A nanobody against peptide deformylase

This site on bacterial peptide deformylase mixes acidic side chains, hydrophobic patches and glycine-containing loops whose backbone is open to hydrogen bonding. A binder has to cover the greasy parts without burying the neighboring polar groups unpaired. Every structure and binding effect here comes from a model's predictions, not from measurement.

Target sequence: MSLEILTFPNKQLKEKSKEIKKISKTHEQLVREMFQTMYEAGGIGLAAPQVGELIRLVVVDVPIVNPINPEKQTPDPVCFINPLVISGQGQAETEEGCLSCPELIVKVTRFDWIELQYLDLEGNQHINPFTGLKAVCIQHEIDHLNGVLLVDKVTRLERDLYRNKRIKIAETEKDLENVI

Starting nanobody: EVQLLESGGGLVQPGGSLRLSCAASGRTISTYTIGWFRQAPGKGREFVATITGIWDNTYYGDSVKGRFTISRDNSKNTAYLQMNSLRAEDTAVYYCAAARGAFFGGTRPEYYFYWGQGTQVTVSS

The predicted pose of the binder on its target:
Amino acid sequence: MSLEILTFPNKQLKEKSKEIKKISKTHEQLVREMFQTMYEAGGIGLAAPQVGELIRLVVVDVPIVNPINPEKQTPDPVCFINPLVISGQGQAETEEGCLSCPELIVKVTRFDWIELQYLDLEGNQHINPFTGLKAVCIQHEIDHLNGVLLVDKVTRLERDLYRNKRIKIAETEKDLENVI
Amino acid sequence: EVQLLESGGGLVQPGGSLRLSCAASGRTISTYTIGWFRQAPGKGREFVATITGIWDNTYYGDSVKGRFTISRDNSKNTAYLQMNSLRAEDTAVYYCAAARGAFFGGTRPEYYFYWGQGTQVTVSS
Repeated sequence: MSLEILTFPNKQLKEKSKEIKKISKTHEQLVREMFQTMYEAGGIGLAAPQVGELIRLVVVDVPIVNPINPEKQTPDPVCFINPLVISGQGQAETEEGCLSCPELIVKVTRFDWIELQYLDLEGNQHINPFTGLKAVCIQHEIDHLNGVLLVDKVTRLERDLYRNKRIKIAETEKDLENVI
Repeated sequence: EVQLLESGGGLVQPGGSLRLSCAASGRTISTYTIGWFRQAPGKGREFVATITGIWDNTYYGDSVKGRFTISRDNSKNTAYLQMNSLRAEDTAVYYCAAARGAFFGGTRPEYYFYWGQGTQVTVSS
């Protein structure tokens, strides 16, 4: 069964994800499926709660600029287990979209440099800096691990309008299912 | 591996219309974010419009809202910029750009990695 991306207003997206205490082959398989799901959906990041798994696991592929040919992107797939931002600097204001918030683009201010603590799939601990779009993307995915969505970053009026739109879409799908 | 080729530029009178095309080759761009940027002489690249890959969300620069429309035809692997009610300040080289999987910073040129060579649009009386 391919991984389905959960969308707002699904309540599971608001749940806090649990730390992974023991990395197993099940996690390795999930990471492969999450990358495939992310690429097929056109994303550059995906958090486990977005695919219904309430664990602190994130996959990211923010391309690297090729210094010899800057018009080409270089893949940079990375898995972050139990990621924790231990310090941040600077500010980047970006227009963010999210696979779990269809049709919503939000201006968000985040650190443009972070120091991140995490585990890789082999269980090795890392403390590494990240900058630019990759830093922004990591912070976006960590929000998912904490039950925070882009819709939580807009005004209450904007959120209520977006919620009503999403509820109406769900009611339309229910009406179509009842017409046979 | 993605190559972009703009076409449809030219000389047009104020109030006229042009449709720019951005033909992609090497890969299908159905899941890519496509942006249009423009550059007037002596200026940096200015954001014009973007269409996201997943849900075709569109966003426009303030100076072109209501006059320009971005669209995409995935069967032709091509994006379009319909430019109506053209003004002298729209004169620029127009660039098509694409980003693999990016849905962040759609207005920022540094987040796009594939660029066309540009097509000149000149609006003069």

Numbering is sequential along each chain, not by an antibody scheme. Each step edits the baseline, the best nanobody so far.

Step 1. Changing glycine 101 to serine in CDR3 makes predicted binding weaker. Gly101 grazes the target's loop at Gly42, Gly43 and Ile44, and the serine variant cannot be placed with confidence. There may be little room here for even a small side chain. The baseline stands.

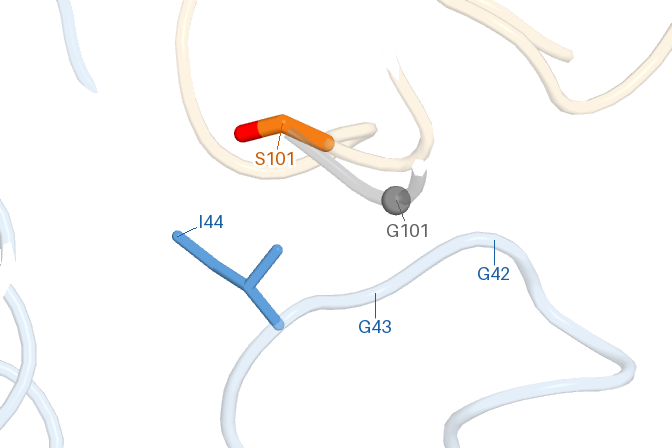
Glycine 101 to serine beside target Gly42, Gly43 and Ile44, with the old residue gray, the new orange and the target's residues blue. Throughout, dashed lines are the polar contacts of just the one model drawn; some don't hold up in repeat predictions, and the text doesn't count them.

Step 2. Following threonine 31 to leucine, asparagine 57 to phenylalanine and tyrosine 111 to phenylalanine, the nanobody is expected to bind less tightly. In the baseline, Thr31 in CDR1 brushes target Glu40 and Gly42, Asn57 in CDR2 hydrogen bonds to the backbone of target Glu103, and Tyr111 in CDR3 rests on target Thr94 and Leu133. Each edit removes a polar group, but no reliable pose emerges to show which matters. None is kept.

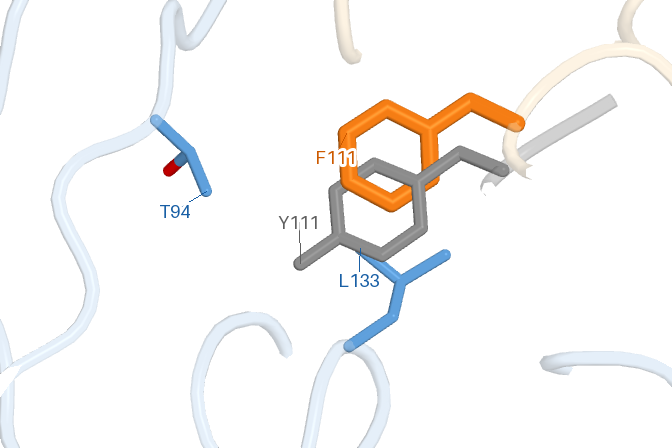
Tyrosine 111 to phenylalanine beside target Thr94 and Leu133.

Step 3. With glycine 101 to glutamate, computed affinity goes down sharply. The light contact with target Gly42 to Ile44 gives way to an uncertain pose. Glutamate fares worse than serine, plausibly because it adds more bulk and brings negative charge to an acidic site. Gly101 stays.

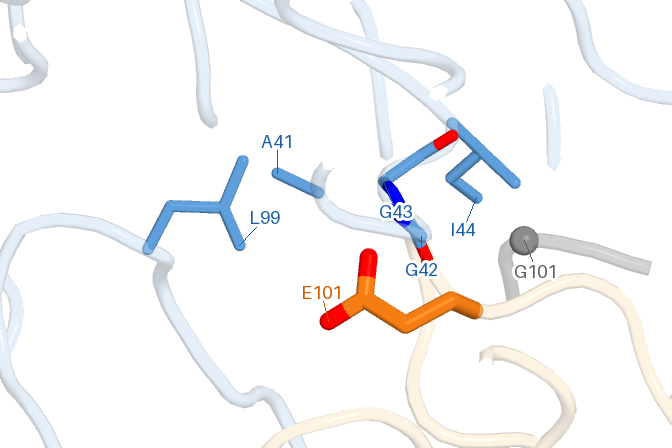
Glycine 101 to glutamate, overlaid on the baseline pose, with target Ala41 to Ile44 and Leu99.

Step 4. Pairing glycine 101 to isoleucine with phenylalanine 104 to glutamine makes predicted binding much weaker. The Phe104 ring in CDR3 sits against target Ile44, Glu96, Leu133, Cys137 and His140. The variant has no dependable pose and is dropped. Crowding at position 101 and a polar amide replacing the ring could both contribute.

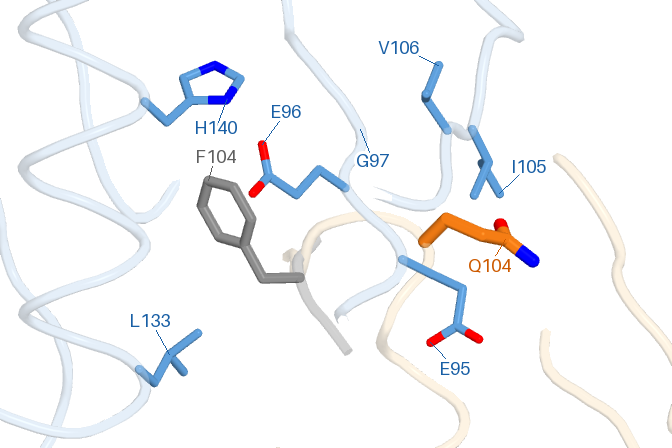
Phenylalanine 104 to glutamine, overlaid on the baseline pose, with target Glu96, Leu133 and His140.

Step 5. After alanine 99 to methionine, phenylalanine 103 to methionine and glycine 105 to leucine, all in CDR3, the nanobody is predicted to bind more tightly. Its Leu105 keeps the backbone hydrogen bond to target Glu95 and adds packing against that residue and target Ile105. Its Met103 holds the backbone bond to target Gly97 but gives up the ring's packing, while its Met99 makes no steady contact. Elsewhere, Trp55 leaves target Leu99 and Thr107 loses its hydrogen bond to target Glu95. The leucine's added surface may outweigh these losses, though its effect is not isolated. All three edits enter the baseline.

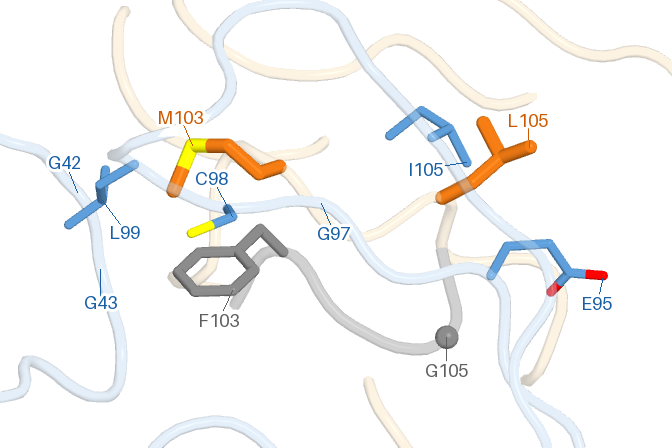
Phenylalanine 103 to methionine and glycine 105 to leucine, with target Glu95, Gly97, Cys98 and Ile105.

Step 6. Under leucine 105 to tryptophan and tyrosine 111 to histidine, modelled affinity goes down. Trp105 reaches the same target residues as leucine, so its size gains no new partner. His111 still meets target Leu133 but loses Thr94, perhaps because its smaller, more polar ring covers the patch less well. The baseline is unchanged.

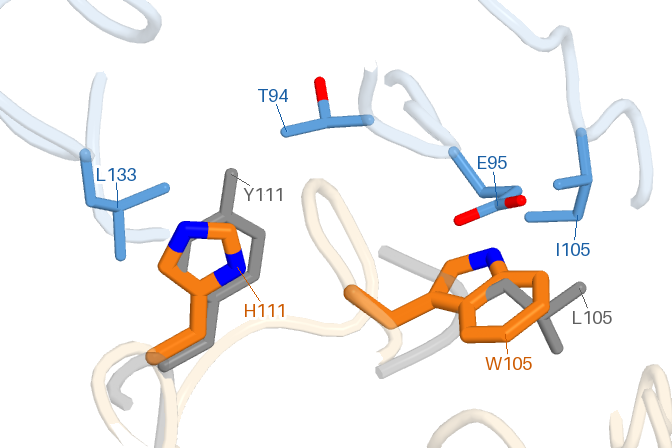
Leucine 105 to tryptophan and tyrosine 111 to histidine, with target Thr94, Glu95, Ile105 and Leu133.

Step 7. Combining isoleucine 34 to valine with asparagine 57 to lysine makes predicted binding stronger. Position 34 in CDR1 has no steady target contact either way. Asn57 bonds to the backbone of target Glu103 and touches target Ile105, whereas Lys57 lies along Glu103 and the binder's Trp55 picks up Ile105. A positive charge near glutamate may help, although no salt bridge appears and the valine could act indirectly. Both edits carry forward.

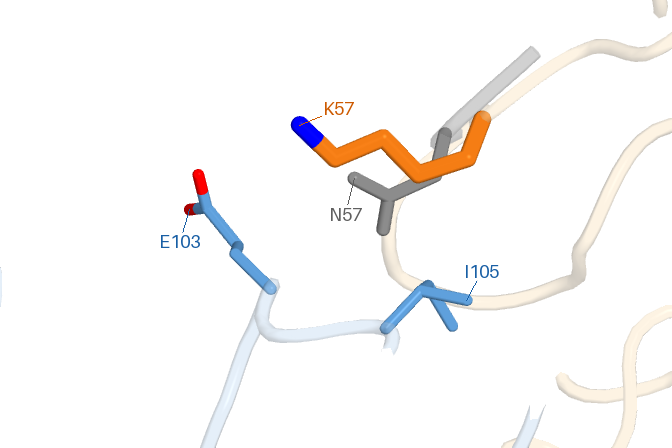
Asparagine 57 to lysine beside target Glu103 and Ile105.

Step 8. Following alanine 102 to tryptophan and leucine 105 to glutamate, the nanobody is expected to bind less tightly. Where Ala102 in CDR3 only skims target Gly42, Trp102 lies against target Gly97, Cys98 and Leu99, and framework Arg45 gains contact with target Glu71. However, Glu105 puts a negative charge beside target Glu95, and the binder's Arg100 and Phe104 both come off target Ile44. Repulsion and lost packing probably outweigh the gains. Neither edit is kept.

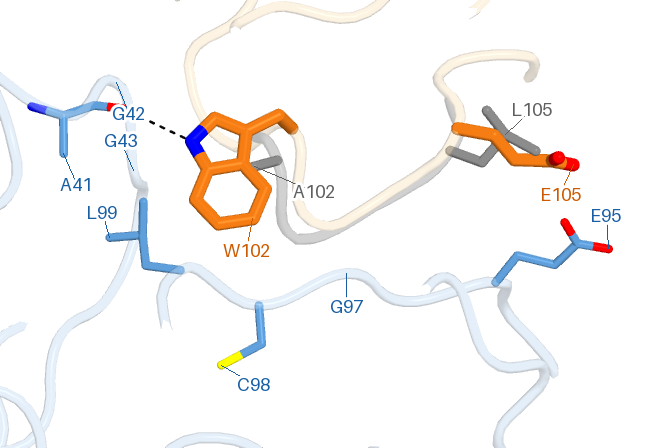
Alanine 102 to tryptophan and leucine 105 to glutamate, with target Glu95, Gly97, Cys98 and Leu99.

Step 9. With phenylalanine 104 to leucine, leucine 105 to lysine and tyrosine 111 to lysine, computed affinity falls steeply. The baseline residues together cover target Ile44, Thr94 to Glu96 and Leu133, while the variant cannot be reliably placed. Positive charge near the acidic strand apparently does not make up for losing two rings and a leucine. The baseline stands.

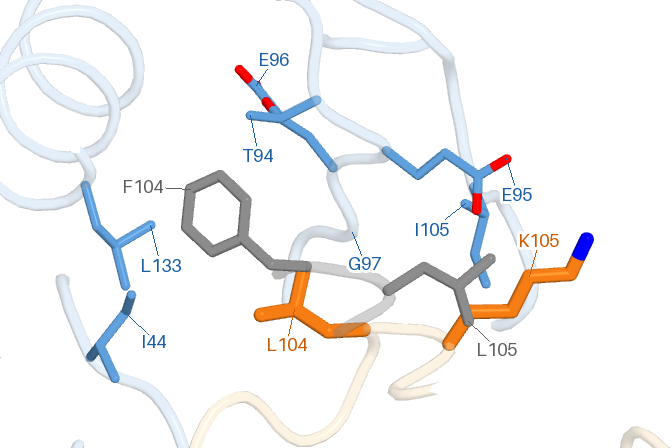
Phenylalanine 104 to leucine and leucine 105 to lysine, with target Ile44, Glu95, Glu96 and Leu133.

Step 10. Changing phenylalanine 113 to lysine in CDR3 makes predicted binding far weaker. The ring rests on target Ile44 and Pro63, whereas lysine only brushes target Glu71 and Gln73. The pose shifts, and the binder's Arg100 loses its packing on target Ile44 and its hydrogen bonds to the backbone of target Gly43 and Asp61. This suggests that the ring braces the arginine as well as covering a hydrophobic patch. Phe113 stays.

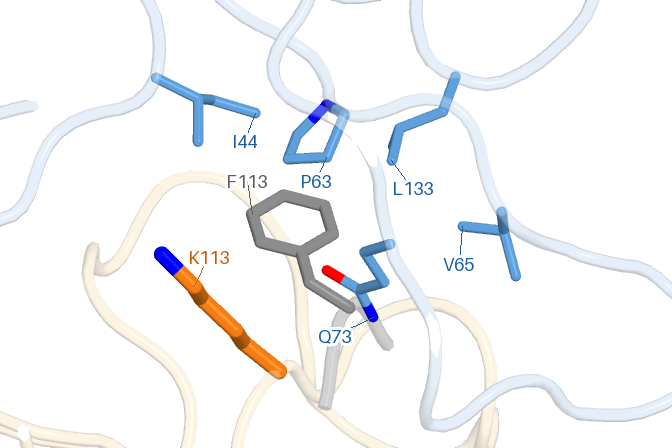
Phenylalanine 113 to lysine among target Ile44, Pro63 and Gln73.

Step 11. After arginine 100 to serine and phenylalanine 104 to glutamate, the nanobody is predicted to bind much less tightly. Besides its hydrogen bonds to the target backbone, Arg100 forms a salt bridge with target Asp61 and lies against target Tyr39, Gly42 and Ile44. Serine is uncharged and probably too short to substitute, while Glu104 would bring charge to a largely hydrophobic patch. No trustworthy pose results, and both edits are discarded.

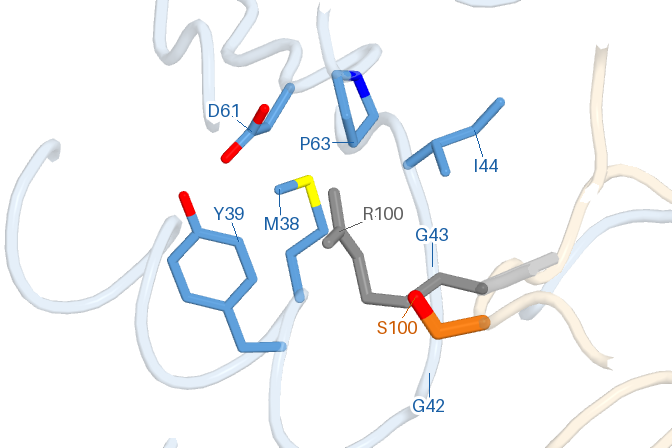
Arginine 100 to serine among target Tyr39, Gly43, Ile44 and Asp61.

Step 12. Under arginine 100 to lysine, glycine 101 to asparagine and tyrosine 114 to serine, modelled affinity drops sharply. In the baseline, Gly101 shares a backbone hydrogen bond with target Gly42, and Tyr114 in CDR3 leans on target Gln73. Lysine keeps arginine's charge but lacks its spread of hydrogen bond donors, and asparagine may crowd the target loop. With the pose uncertain, these causes cannot be separated. The baseline is retained.

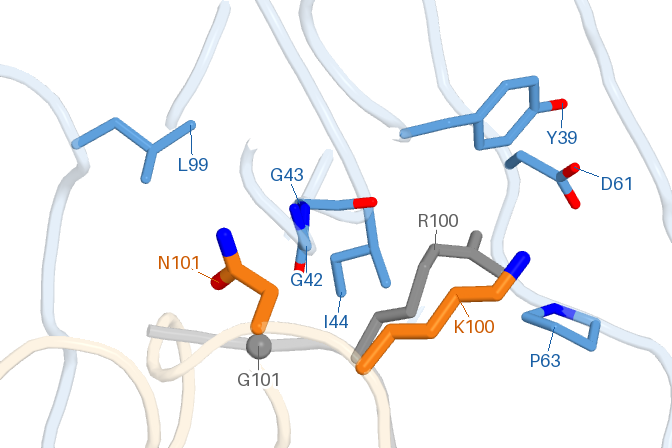
Arginine 100 to lysine and glycine 101 to asparagine, with target Tyr39, Gly42, Gly43 and Asp61.

Step 13. Pairing leucine 105 to threonine with tyrosine 111 to isoleucine makes predicted binding weaker. Thr105 keeps the backbone bond to target Glu95, but its packing moves to target Ile105. Ile111 loses target Thr94 and scarcely reaches target Leu133. These shorter, beta-branched side chains seem to cover the strand less fully, and neither is adopted.

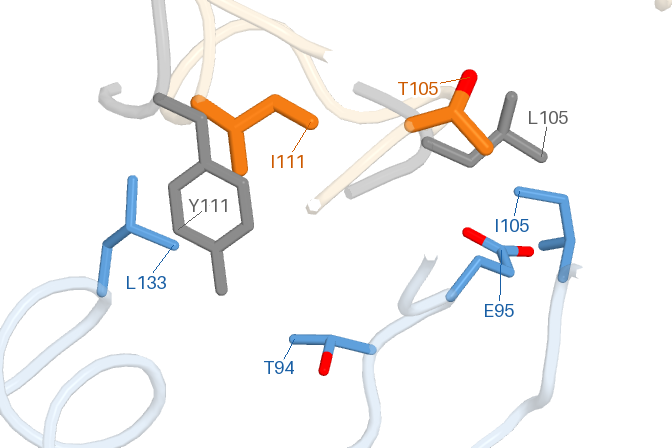
Leucine 105 to threonine and tyrosine 111 to isoleucine, with target Thr94, Glu95, Ile105 and Leu133.

Step 14. Following threonine 31 to tyrosine, phenylalanine 104 to leucine and tyrosine 111 to isoleucine, the nanobody is expected to bind far less tightly. Both rings that meet target Leu133 are removed, and a bulky one replaces Thr31, which skims target Glu40 to Gly42. Lost packing or new crowding could be responsible, but the pose is too uncertain to tell. The baseline stands.

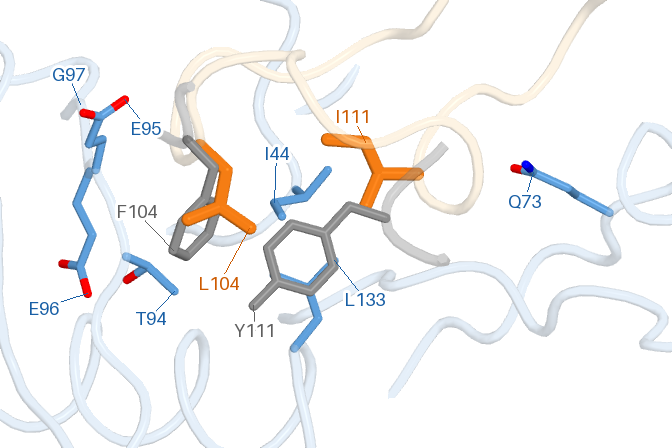
Phenylalanine 104 to leucine and tyrosine 111 to isoleucine, with target Ile44, Thr94, Glu96 and Leu133.

Step 15. With methionine 103 to phenylalanine and phenylalanine 113 to glutamine, computed affinity goes down. The restored Phe103 keeps the backbone bond to target Gly97 and adds contact with target Gly43 and Leu99. Gln113 retains target Pro63 and bonds through its backbone to target Gln73, but loses target Ile44. That loss echoes step 10 and may be the cost, though neither edit is isolated here. Both are dropped.

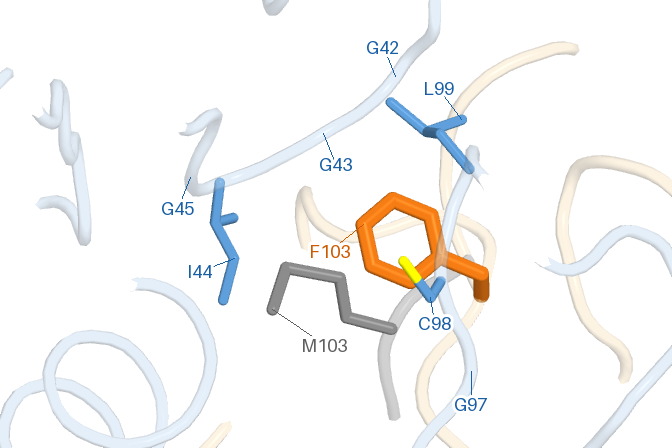
Methionine 103 to phenylalanine among target Gly43, Gly97 and Leu99.

Step 16. Changing isoleucine 54 to proline in CDR2 makes predicted binding much stronger. Ile54 hardly reaches target Leu99, whereas Pro54 settles against it and Trp55 rejoins it. The binder's Thr31 gains a hydrogen bond to the backbone of target Glu40, and its Ala102 a backbone bond with target Cys98. In exchange, its Trp55, Met103 and Phe104 lose packing on target Ile105, Gly97 and Glu96, respectively. Proline restricts the backbone and may hold CDR2 in a shape that seats all three loops better. The edit is kept.

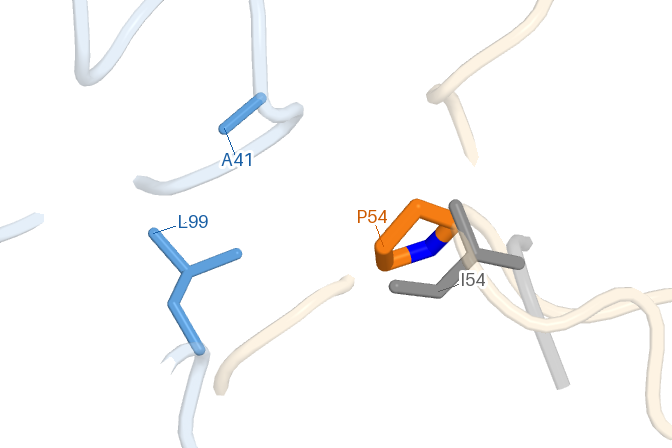
Isoleucine 54 to proline beside target Ala41 and Leu99.

The best design overall comes from step 16 and is predicted to bind far more strongly than the start, with a confidently modelled interface. It carries Val34, Pro54, Lys57, Met99, Met103 and Leu105.

Final nanobody: EVQLLESGGGLVQPGGSLRLSCAASGRTISTYTVGWFRQAPGKGREFVATITGPWDKTYYGDSVKGRFTISRDNSKNTAYLQMNSLRAEDTAVYYCAAMRGAMFLGTRPEYYFYWGQGTQVTVSS

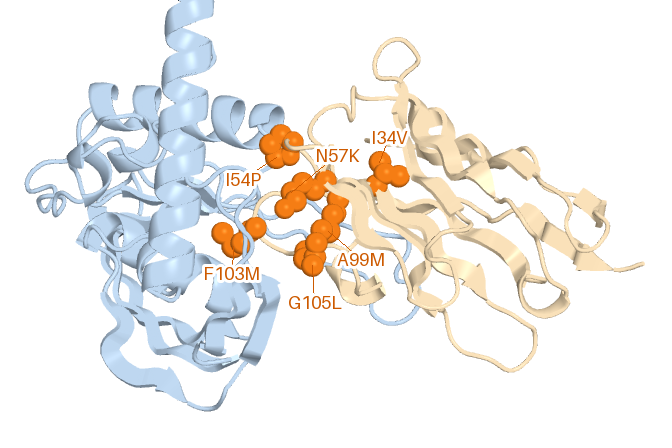
The final complex, with the target pale blue, the binder pale orange and side chains that differ from the start as orange spheres.

The predictions favor a CDR3 that pairs backbone with backbone, through binder Gly101, Ala102, Met103 and Leu105 against target Gly42, Cys98, Gly97 and Glu95. Around these bonds they favor glycine at 101, arginine at 100 to engage target Asp61, and phenylalanine at 113 over target Ile44 and Pro63. Aromatic Phe104 and Tyr111 cover target Leu133, with flexible methionine at 103 and a medium-sized hydrophobic residue at 105. In CDR2, they favor Pro54 and Trp55 against target Leu99 and lysine at 57 beside target Glu103. The binder's Arg45 and Arg108 add salt bridges to target Glu71 and Glu95.

Single edits support the preferences at binder positions 54, 101 and 113, while the rest depend on grouped edits or contacts alone. The predictions argue against adding a side chain at 101, replacing Arg100, placing an acid beside target Glu95, or trading the rings at 104, 111 and 113 for smaller or charged groups, even positive ones on this acidic surface.